Nanobody designs against RuvA

The target is the Holliday junction branch migration complex subunit RuvA from Bacteroidota.

Target sequence, possibly a single domain: MYYFLEGTVEYLQPTQCVLNVNGVGWQLQISVFTFEKLVVGQKFRLFTHLIVREDAHVLYGFLSESEREIFQQLISVSGVGANTARLILSHLRVDELVEVIASGNVNRLKAVKGIGAKTAERLIIDLRDKVASITENYAVKSTTSNTKAAKDALSALEVLGYPRPVASKVVDKIVQENPFLDVESIIKLALKNL

Starting nanobody, numbered sequentially like the target: QVQLVESGGGLVQAGGSLRLSCAASGSISRMAAMGWYRQAPGKQRELVAAIATRGFEKYADSVKGRFTLSRDNAKNTVYLQMNSLKPEDTAVYYCNVAGAREYWGQGTQVTVSS

Here is the predicted structure of the unmutated complex.
């Protein structure tokens, strides 16, 4: 029904925003990564997906058509509702999600609230070919992922002179407790515990 | 359920400093974002500062350079250091945690006298 809304950001929270479109305030559910890019008082175009429930109409907003299509694929999987899909896209950037699905990384998906082992396996099986195809032409260049970030942090700690067995143990604990930290954050926390 | 307890509000002279803290009960250290909002009398609640997943920080333009967020994951606590306070910073300050569900504290009053 609504393909996009273009307007000025009136209110902004990590989970939602309001776009003022010619005096009409539209409430949109958003990912945390979308929240990071939106600025109150500035104009944005958000691509939308409408969820019609018995008691509500809920619009979800995306900065790109490919992110919206990935959201639509996520909610097509049994056990994945719209809010769970928003959470997936709040914990994994699009390129990270493609990598997680392609590599079959069940544990990275389970870190998202509402996703158990069965649902994570269904996500991987159902979406493996679909999400790579969607993002093929516009893949996000961000390479920060749990596995890559942990490997890079461990390498940096070795360069700083820490033994790999000690550094690996600390990094593994940090990543287990904070599965989406970037390399710099992992290193900072590791240095506090070494 | 998650409970948020704010503290550190009070009365301060213009140019002074306050440090707000928000302690969260339960397992929310992996929540997507934590932050502070404020509401002055007769105005709508506005974002003051938030720390999002992976440490991205966002500040309202009116507080940039004066307010600093920090987070202690071991204590499930977010702090707002407020320096160079102005009378227009007078408001009720609310802690917010946004993830699968959104949680709000009861608010703490900050009053900046001229």
């Amino acid at each position: 029904m609504y393909y996009f809304l273009e307007g000025t950001v009136e209110y902004l929270q990590p989970t939602q925003c309001v776009l003022n479109v010619n005096g009409v305030g539209w409430q949109l559910q958003i990912s945390v990564f979308t929240f990071e890019k939106l600025v109150v008082g500035q104009k944005f175009r958000l691509f939308t997906h409408l969820i019609v429930r018995e008691d509500a109409h809920v619009l979800y907003g995306f900065l790109s058509e490919s992110e919206r299509e990935i959201f639509q694929q996520l909610i097509s999987v049994s056990g994945v509702g719209a809010n769970t899909a928003r959470l997936i896209l709040s914990h994994l950037r699009v390129d990270e999600l493609v990598e997680v699905i392609a590599s079959g990384n069940v544990n990275r998906l389970k870190a998202v609230k509402g996703i158990g082992a069965k649902t994570a396996e269904r996500l991987i099986i159902d979406l493996r070919d679909k999400v790579a195809s969607i993002t093929e032409n516009y893949a996000v260049k961000s390479t920060t992922s749990n596995t890559k970030a942990a490997k890079d942090a461990l390498s940096a700690l070795e360069v700083l002179g820490y033994p790999r067995p000690v550094a690996s143990k600390v990094v593994d604990k940090i990543v287990q407790e904070n599965p989406f930290l970037d390399v710099e954050s992992i290193i900072k926390l590791a240095l506090k515990n070494l | 359920q998650v409970q948020l307890v704010e503290s550190g509000g009070g009365l301060v002279q213009a140019g002074g400093s306050l440090r707000l803290s928000c302690a969260a009960s339960g397992s929310i250290s992996r929540m997507a974002a934590m932050g502070w909002y404020r509401q002055a009398p007769g105005k709508q609640r506005e974002l003051v500062a938030a720390i999002a997943t992976r440490g991205f920080e966002k500040y309202a333009d009116s507080v940039k350079g004066r307010f600093t967020l920090s987070r202690d994951n071991a204590k499930n606590t977010v702090y707002l250091q407020m320096n160079s306070l102005k009378p227009e910073d007078t408001a009720v300050y609310y802690c917010n945690v946004a993830g699968a569900r959104e949680y709000w504290g009861q608010g703490t009053q900050v009053t900046v006298s001229s």

All structures and binding effects here are computed estimates, and none has been tested by experiment.

Design 1 makes the replacement K58M in the binder's CDR2. The lysine rests against target L12, F35 and E36 and hydrogen-bonds to the backbone of E36 and L38. Does K58M make the association less stable?

Prediction: Yes, far less stable, with no reliable binding position. Methionine cannot form those hydrogen bonds, and its slim chain may offer too little in exchange.

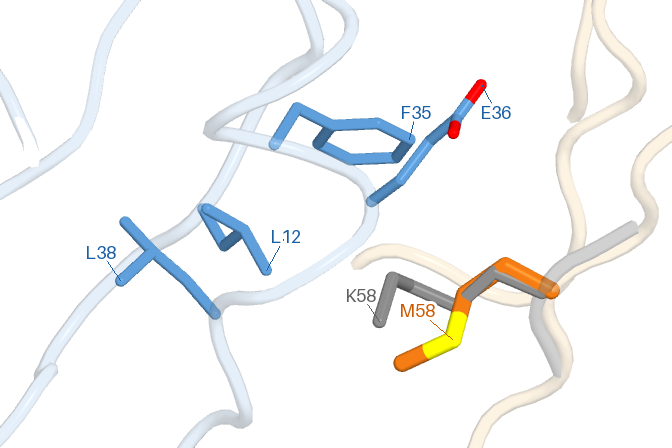
K58M overlaid on the earlier pose near target L12, F35, E36 and L38, with the old side chain gray, the new one orange and target residues blue. Each close-up shows one of several predicted models, with close polar atoms joined by dashes; the text goes by what most predictions agree on, which may be fewer bonds.

Design 2 combines R30Y and K58V. In the starting binder, R30 of CDR1 has no lasting target contact, while K58 touches target L12, F35, E36 and L38. Does this variant bind less well than the start?

Prediction: Yes, much less well, and its placement is uncertain. Valine lacks lysine's reach and polar tip, though R30Y may share the blame.

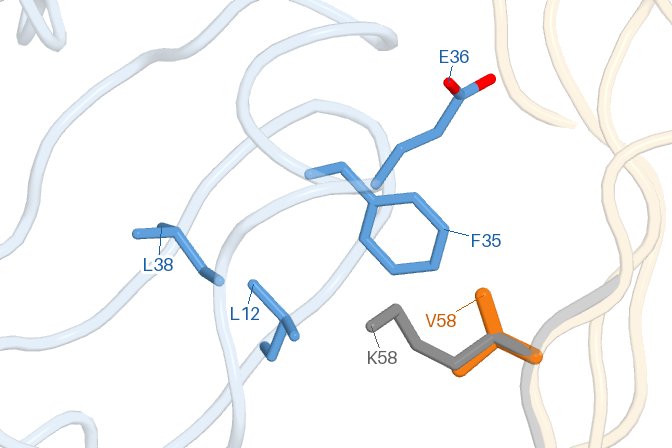
K58V overlaid on the earlier pose near target L12, F35, E36 and L38.

Design 3 combines A52Y and T53M in CDR2. The alanine sits against target E36, and the threonine grazes target V32 and S90. Does the variant still hold on as well?

Prediction: No, its hold is far weaker, and no convincing pose emerges. Tyrosine may be too bulky for alanine's space, but the two effects cannot be separated.

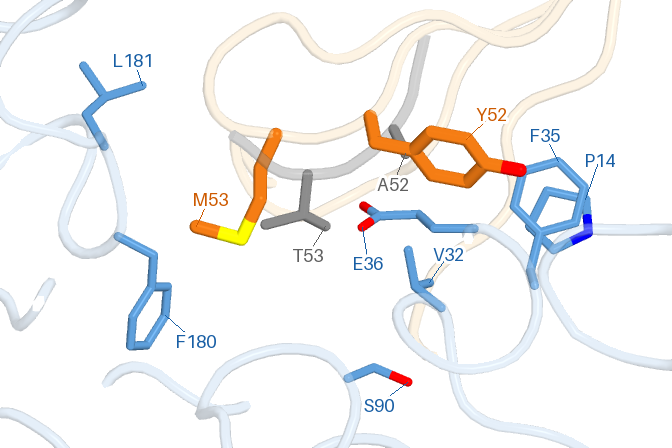
A52Y and T53M overlaid on the earlier pose near target V32, F35, E36 and S90.

Design 4 makes the replacement F56R in CDR2, where the ring lies against target E36. Does it make the association less stable?

Prediction: Yes, much less stable, with no dependable pose. Arginine could in principle pair with the glutamate, so the result suggests that a flat ring matters more here than opposite charge.

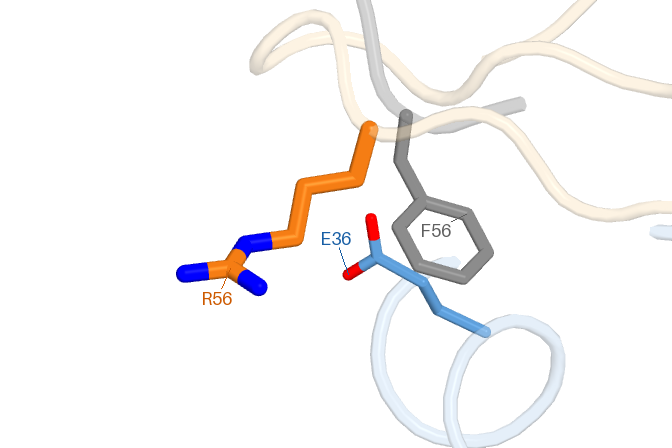
F56R beside target E36.

Design 5 combines A52T and T53Y. Again, the old residues touch target E36 and, lightly, V32 and S90. Does this variant bind less well than the start?

Prediction: No, it binds better and becomes the best design so far. Binder T52 contacts target V32 and hydrogen-bonds to E36, and Y53 leans on target H91, although binder R54 loses its hydrogen bond to the H91 backbone. A compact hydroxyl-bearing residue beside a broad ring probably suits this surface, but neither earns the credit alone.

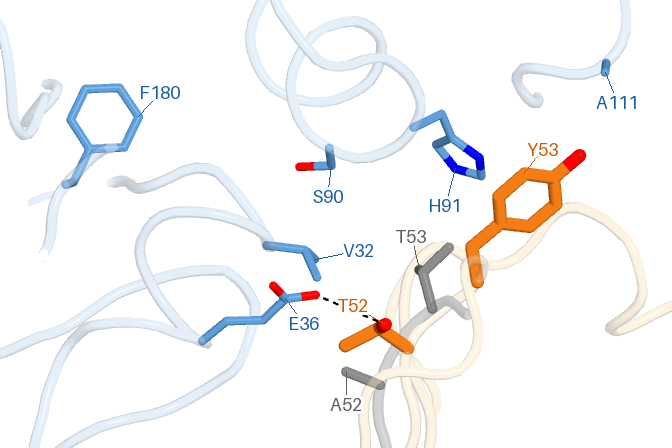
A52T and T53Y with target V32, E36, S90 and H91.

Design 6 adds K58W and, in CDR3, A100D. The lysine touches target L12 and F35 and bonds to the backbone of E36 and L38; the alanine's backbone hydrogen-bonds to target N83. Does the variant still hold on as well?

Prediction: Yes, and even better, so both replacements carry forward. Binder W58 lies against target F35 without lysine's hydrogen bonds. D100 keeps the bond to N83 and reaches target K113, while binder F56 gains contact with F35. Packing between rings, an acid near a lysine, or both could explain the gain.

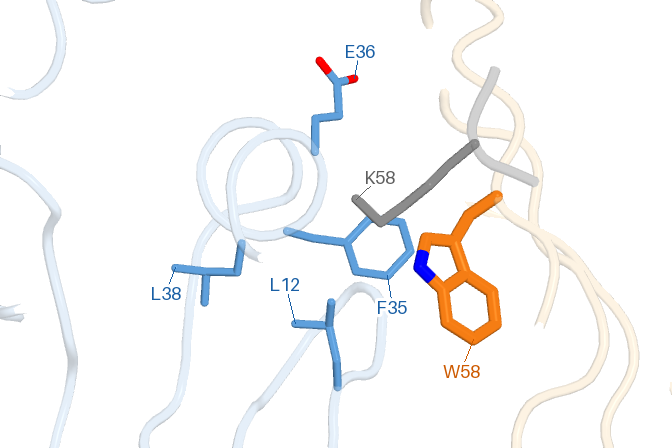
K58W with target L12, F35, E36 and L38.

Design 7 combines F56Y and G99Y. The phenylalanine covers target F35 and E36, and the CDR3 glycine just brushes target L87. Does the pair make the association less stable?

Prediction: Yes, less stable. Binder Y56 keeps the same partners, while Y99 meets target K113 and binder R30 loses its hydrogen bond to the backbone of target K110. Bulk in place of glycine may disturb the neighboring loops, though this pair does not isolate that effect.

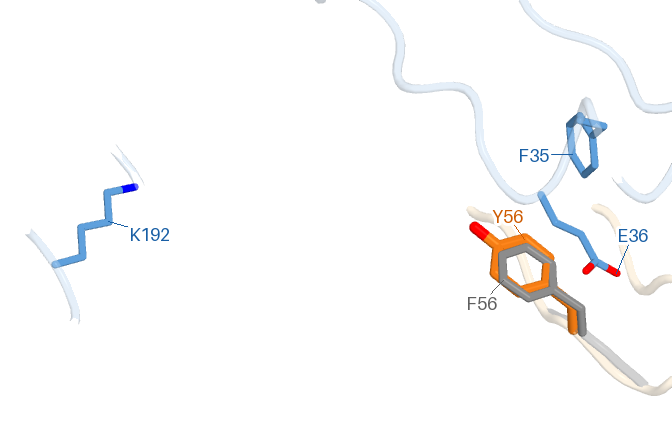
F56Y with target F35, E36 and K192.

Design 8 makes the replacement W58V, where the tryptophan rests on target F35. Does this variant bind less well than the best design so far?

Prediction: Yes, far less well. Valine still touches F35, but the binder shifts, and its R54 loses bonds to target H91 and E96. The large ring probably seats the binder in a way that a small hydrophobic group cannot.

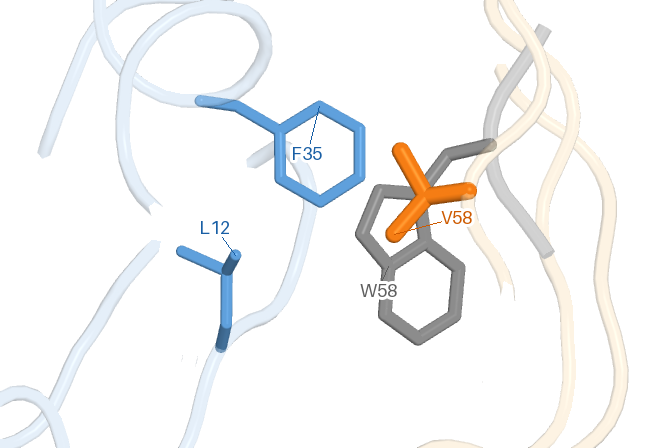
W58V with target L12 and F35.

Design 9 makes the replacement R54D in CDR2. The arginine contacts target F33, hydrogen-bonds to the H91 backbone and forms a salt bridge with E96, but also lies near the positive R93 and R108. Does the variant still hold on as well?

Prediction: No, it holds on much less well and has no trustworthy pose. Aspartate might seem to suit those target arginines, yet it is short and would repel E96, which likely outweighs any benefit.

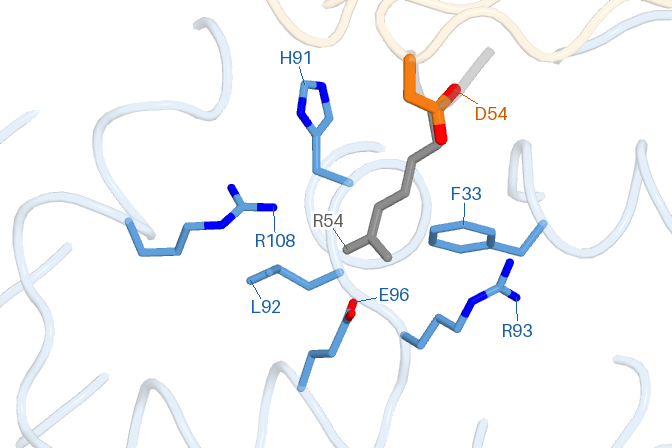
R54D overlaid on the earlier pose near target F33, H91, R93, E96 and R108.

Design 10 combines R54D and W58Y. The arginine engages target F33, H91 and E96, and the tryptophan engages target F35. Does the pair make the association less stable?

Prediction: Yes, far less stable, again without a clear placement. R54D alone does as much, so this says little about tyrosine at position 58.

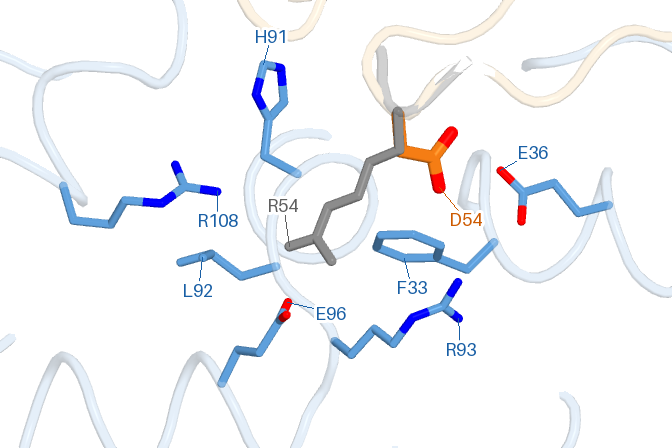
R54D overlaid on the earlier pose near target F33, E36, H91 and E96.

Design 11 makes the replacement G99F, where the glycine only skims target L87. Does this variant bind less well than the best design so far?

Prediction: Yes, much less well. Binder F99 touches target K113 and its backbone hydrogen-bonds to target R86, while binder R30 loses contact with target A111. The contacts do not explain so large a drop; CDR3 may need glycine's small size or backbone freedom.

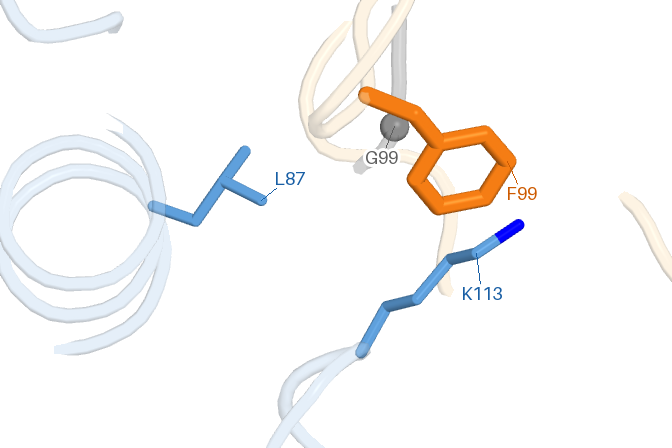
G99F with target L87 and K113.

Design 12 makes the replacement A32L in CDR1. The alanine scarcely reaches target V32, L87, S90 and H91. Does the variant still hold on as well?

Prediction: Yes, and even better, making it the new best design so far. Leucine sits snugly against these same residues, probably filling a partly hydrophobic hollow. Binder Y53 gains a hydrogen bond to the backbone of target S90, and R54 a salt bridge with target E36, although binder R30 gives up its contacts with H91 and A111.

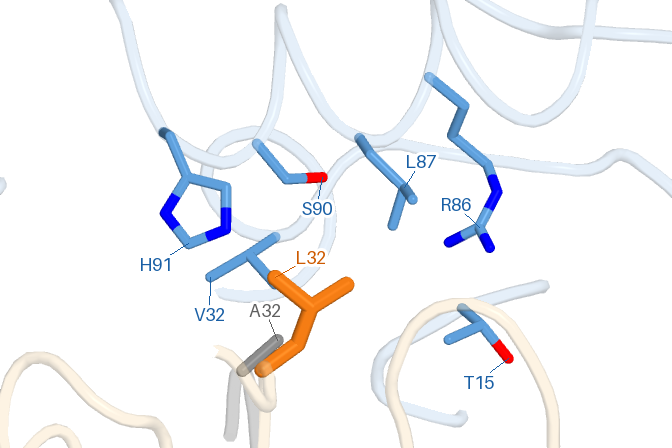
A32L with target V32, L87, S90 and H91, the old binder overlaid on the new pose.

Design 13 makes the replacement F56Y alone, where the ring covers target F35 and E36. Does it make the association less stable?

Prediction: No, stability is about the same, and F56 stays. Tyrosine keeps the same contacts, so its hydroxyl seems to add nothing. This points to G99Y as the likelier problem in design 7.

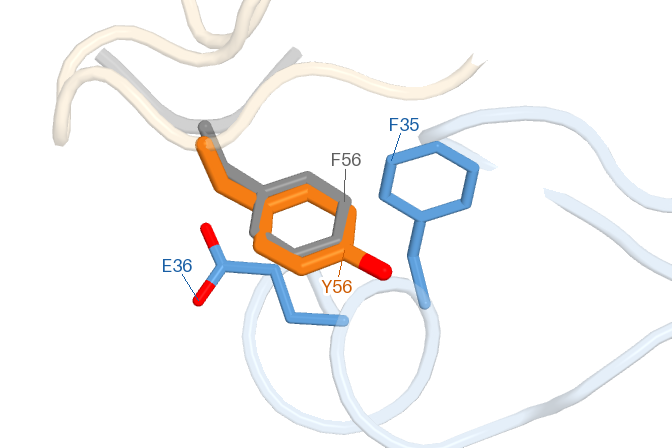
F56Y with target F35 and E36.

Design 14 makes the replacement E57N in CDR2, where the glutamate has no persistent target contact. Does this variant bind less well than the best design so far?

Prediction: No, about as well, and E57 stays. Asparagine finds no regular partner either, which probably explains why removing the charge matters little.

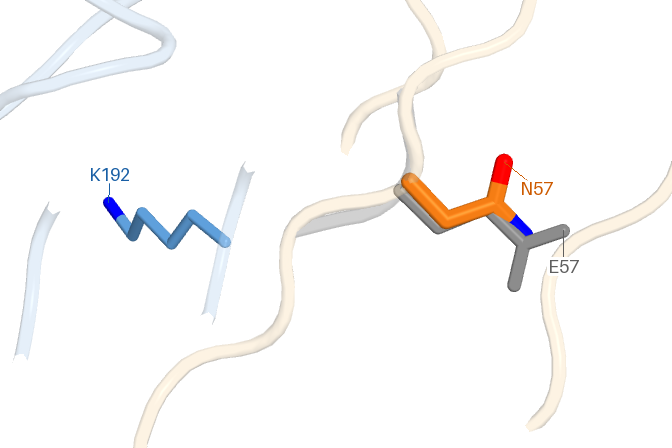
E57N with target K192.

Design 15 combines Y53S and R54D. The tyrosine lies against target S90 and H91 and bonds to the S90 backbone; the arginine contacts target F33 and pairs with E36. Does the variant still hold on as well?

Prediction: No, its hold is far weaker. The binder adopts another pose, with S53 grazing target K113 and D54 against target L87 and K113. Losing the ring and reversing the charge probably undo CDR2's original fit.

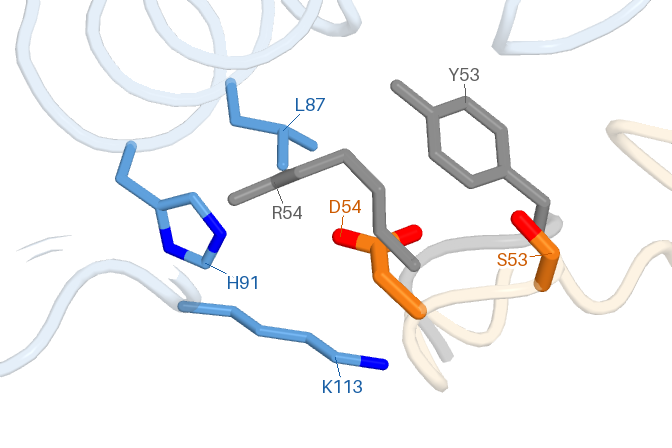
Y53S and R54D with target L87, H91 and K113, the old binder overlaid on the new pose.

Design 16 combines Y53L and F56K. The tyrosine engages target S90 and H91, and the phenylalanine target F35 and E36. Does the pair make the association less stable?

Prediction: Yes, less stable. Binder L53 touches target H91 and F180 but loses the S90 hydrogen bond, and K56 keeps E36 but loses F35. Either lost ring could be responsible, though the result echoes F56R.

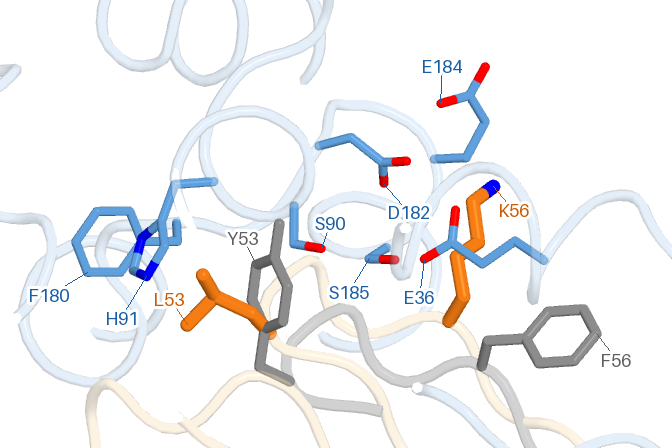
Y53L and F56K with target E36, S90, H91 and F180.

Design 17 combines L32Y and G99L. The leucine nestles among target V32, L87, S90 and H91, and the glycine's backbone hydrogen-bonds to target R86. Does this variant bind less well than the best design so far?

Prediction: Yes, less well. Binder Y32 loses V32, while L99 loses the R86 bond and only brushes L87. Tyrosine may fit the hollow poorly, but every larger residue tried at position 99 also accompanies a decline.

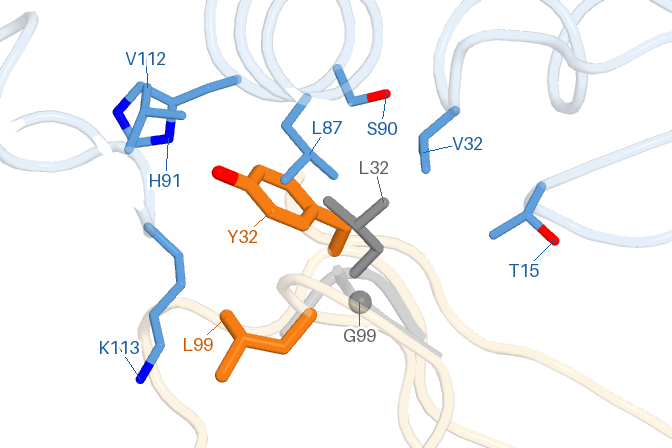
L32Y and G99L with target V32, L87, S90, H91 and K113.

Design 12 is the best overall, carrying A32L, A52T, T53Y, K58W and A100D. It is predicted to bind far better than the start, with a confidently modeled interface.

Final sequence: QVQLVESGGGLVQAGGSLRLSCAASGSISRMLAMGWYRQAPGKQRELVAAITYRGFEWYADSVKGRFTLSRDNAKNTVYLQMNSLKPEDTAVYYCNVAGDREYWGQGTQVTVSS

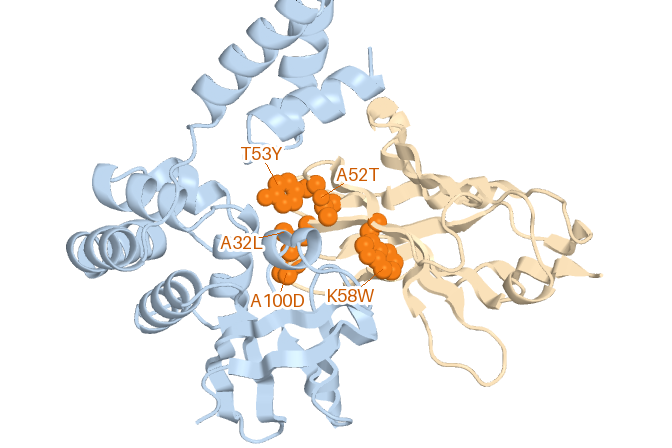
The final complex, with the target pale blue, the binder pale orange and side chains that differ from the start as orange spheres.

Against this target, the predictions favor leucine at binder position 32, filling the space among target V32, L87, S90 and H91. They favor aromatic rings around target F35: tryptophan at binder position 58 and phenylalanine or tyrosine at 56. Binder R54 supplies a long, positive side chain that packs against target F33 and pairs with a nearby glutamate, E36 in the final model.

The favored design also has a small hydrogen-bonding threonine at 52 for target E36, tyrosine at 53 for target S90 and H91, and aspartate at 100, which forms a salt bridge with target K113. These, like W58, arrive in pairs, so their individual gains are uncertain.

The predictions argue against aspartate at binder position 54, a positive residue at 56, methionine or valine at 58, and bulky replacements for G99. Tyrosine at 32 or 52 is also suspect, though each appears only alongside another replacement.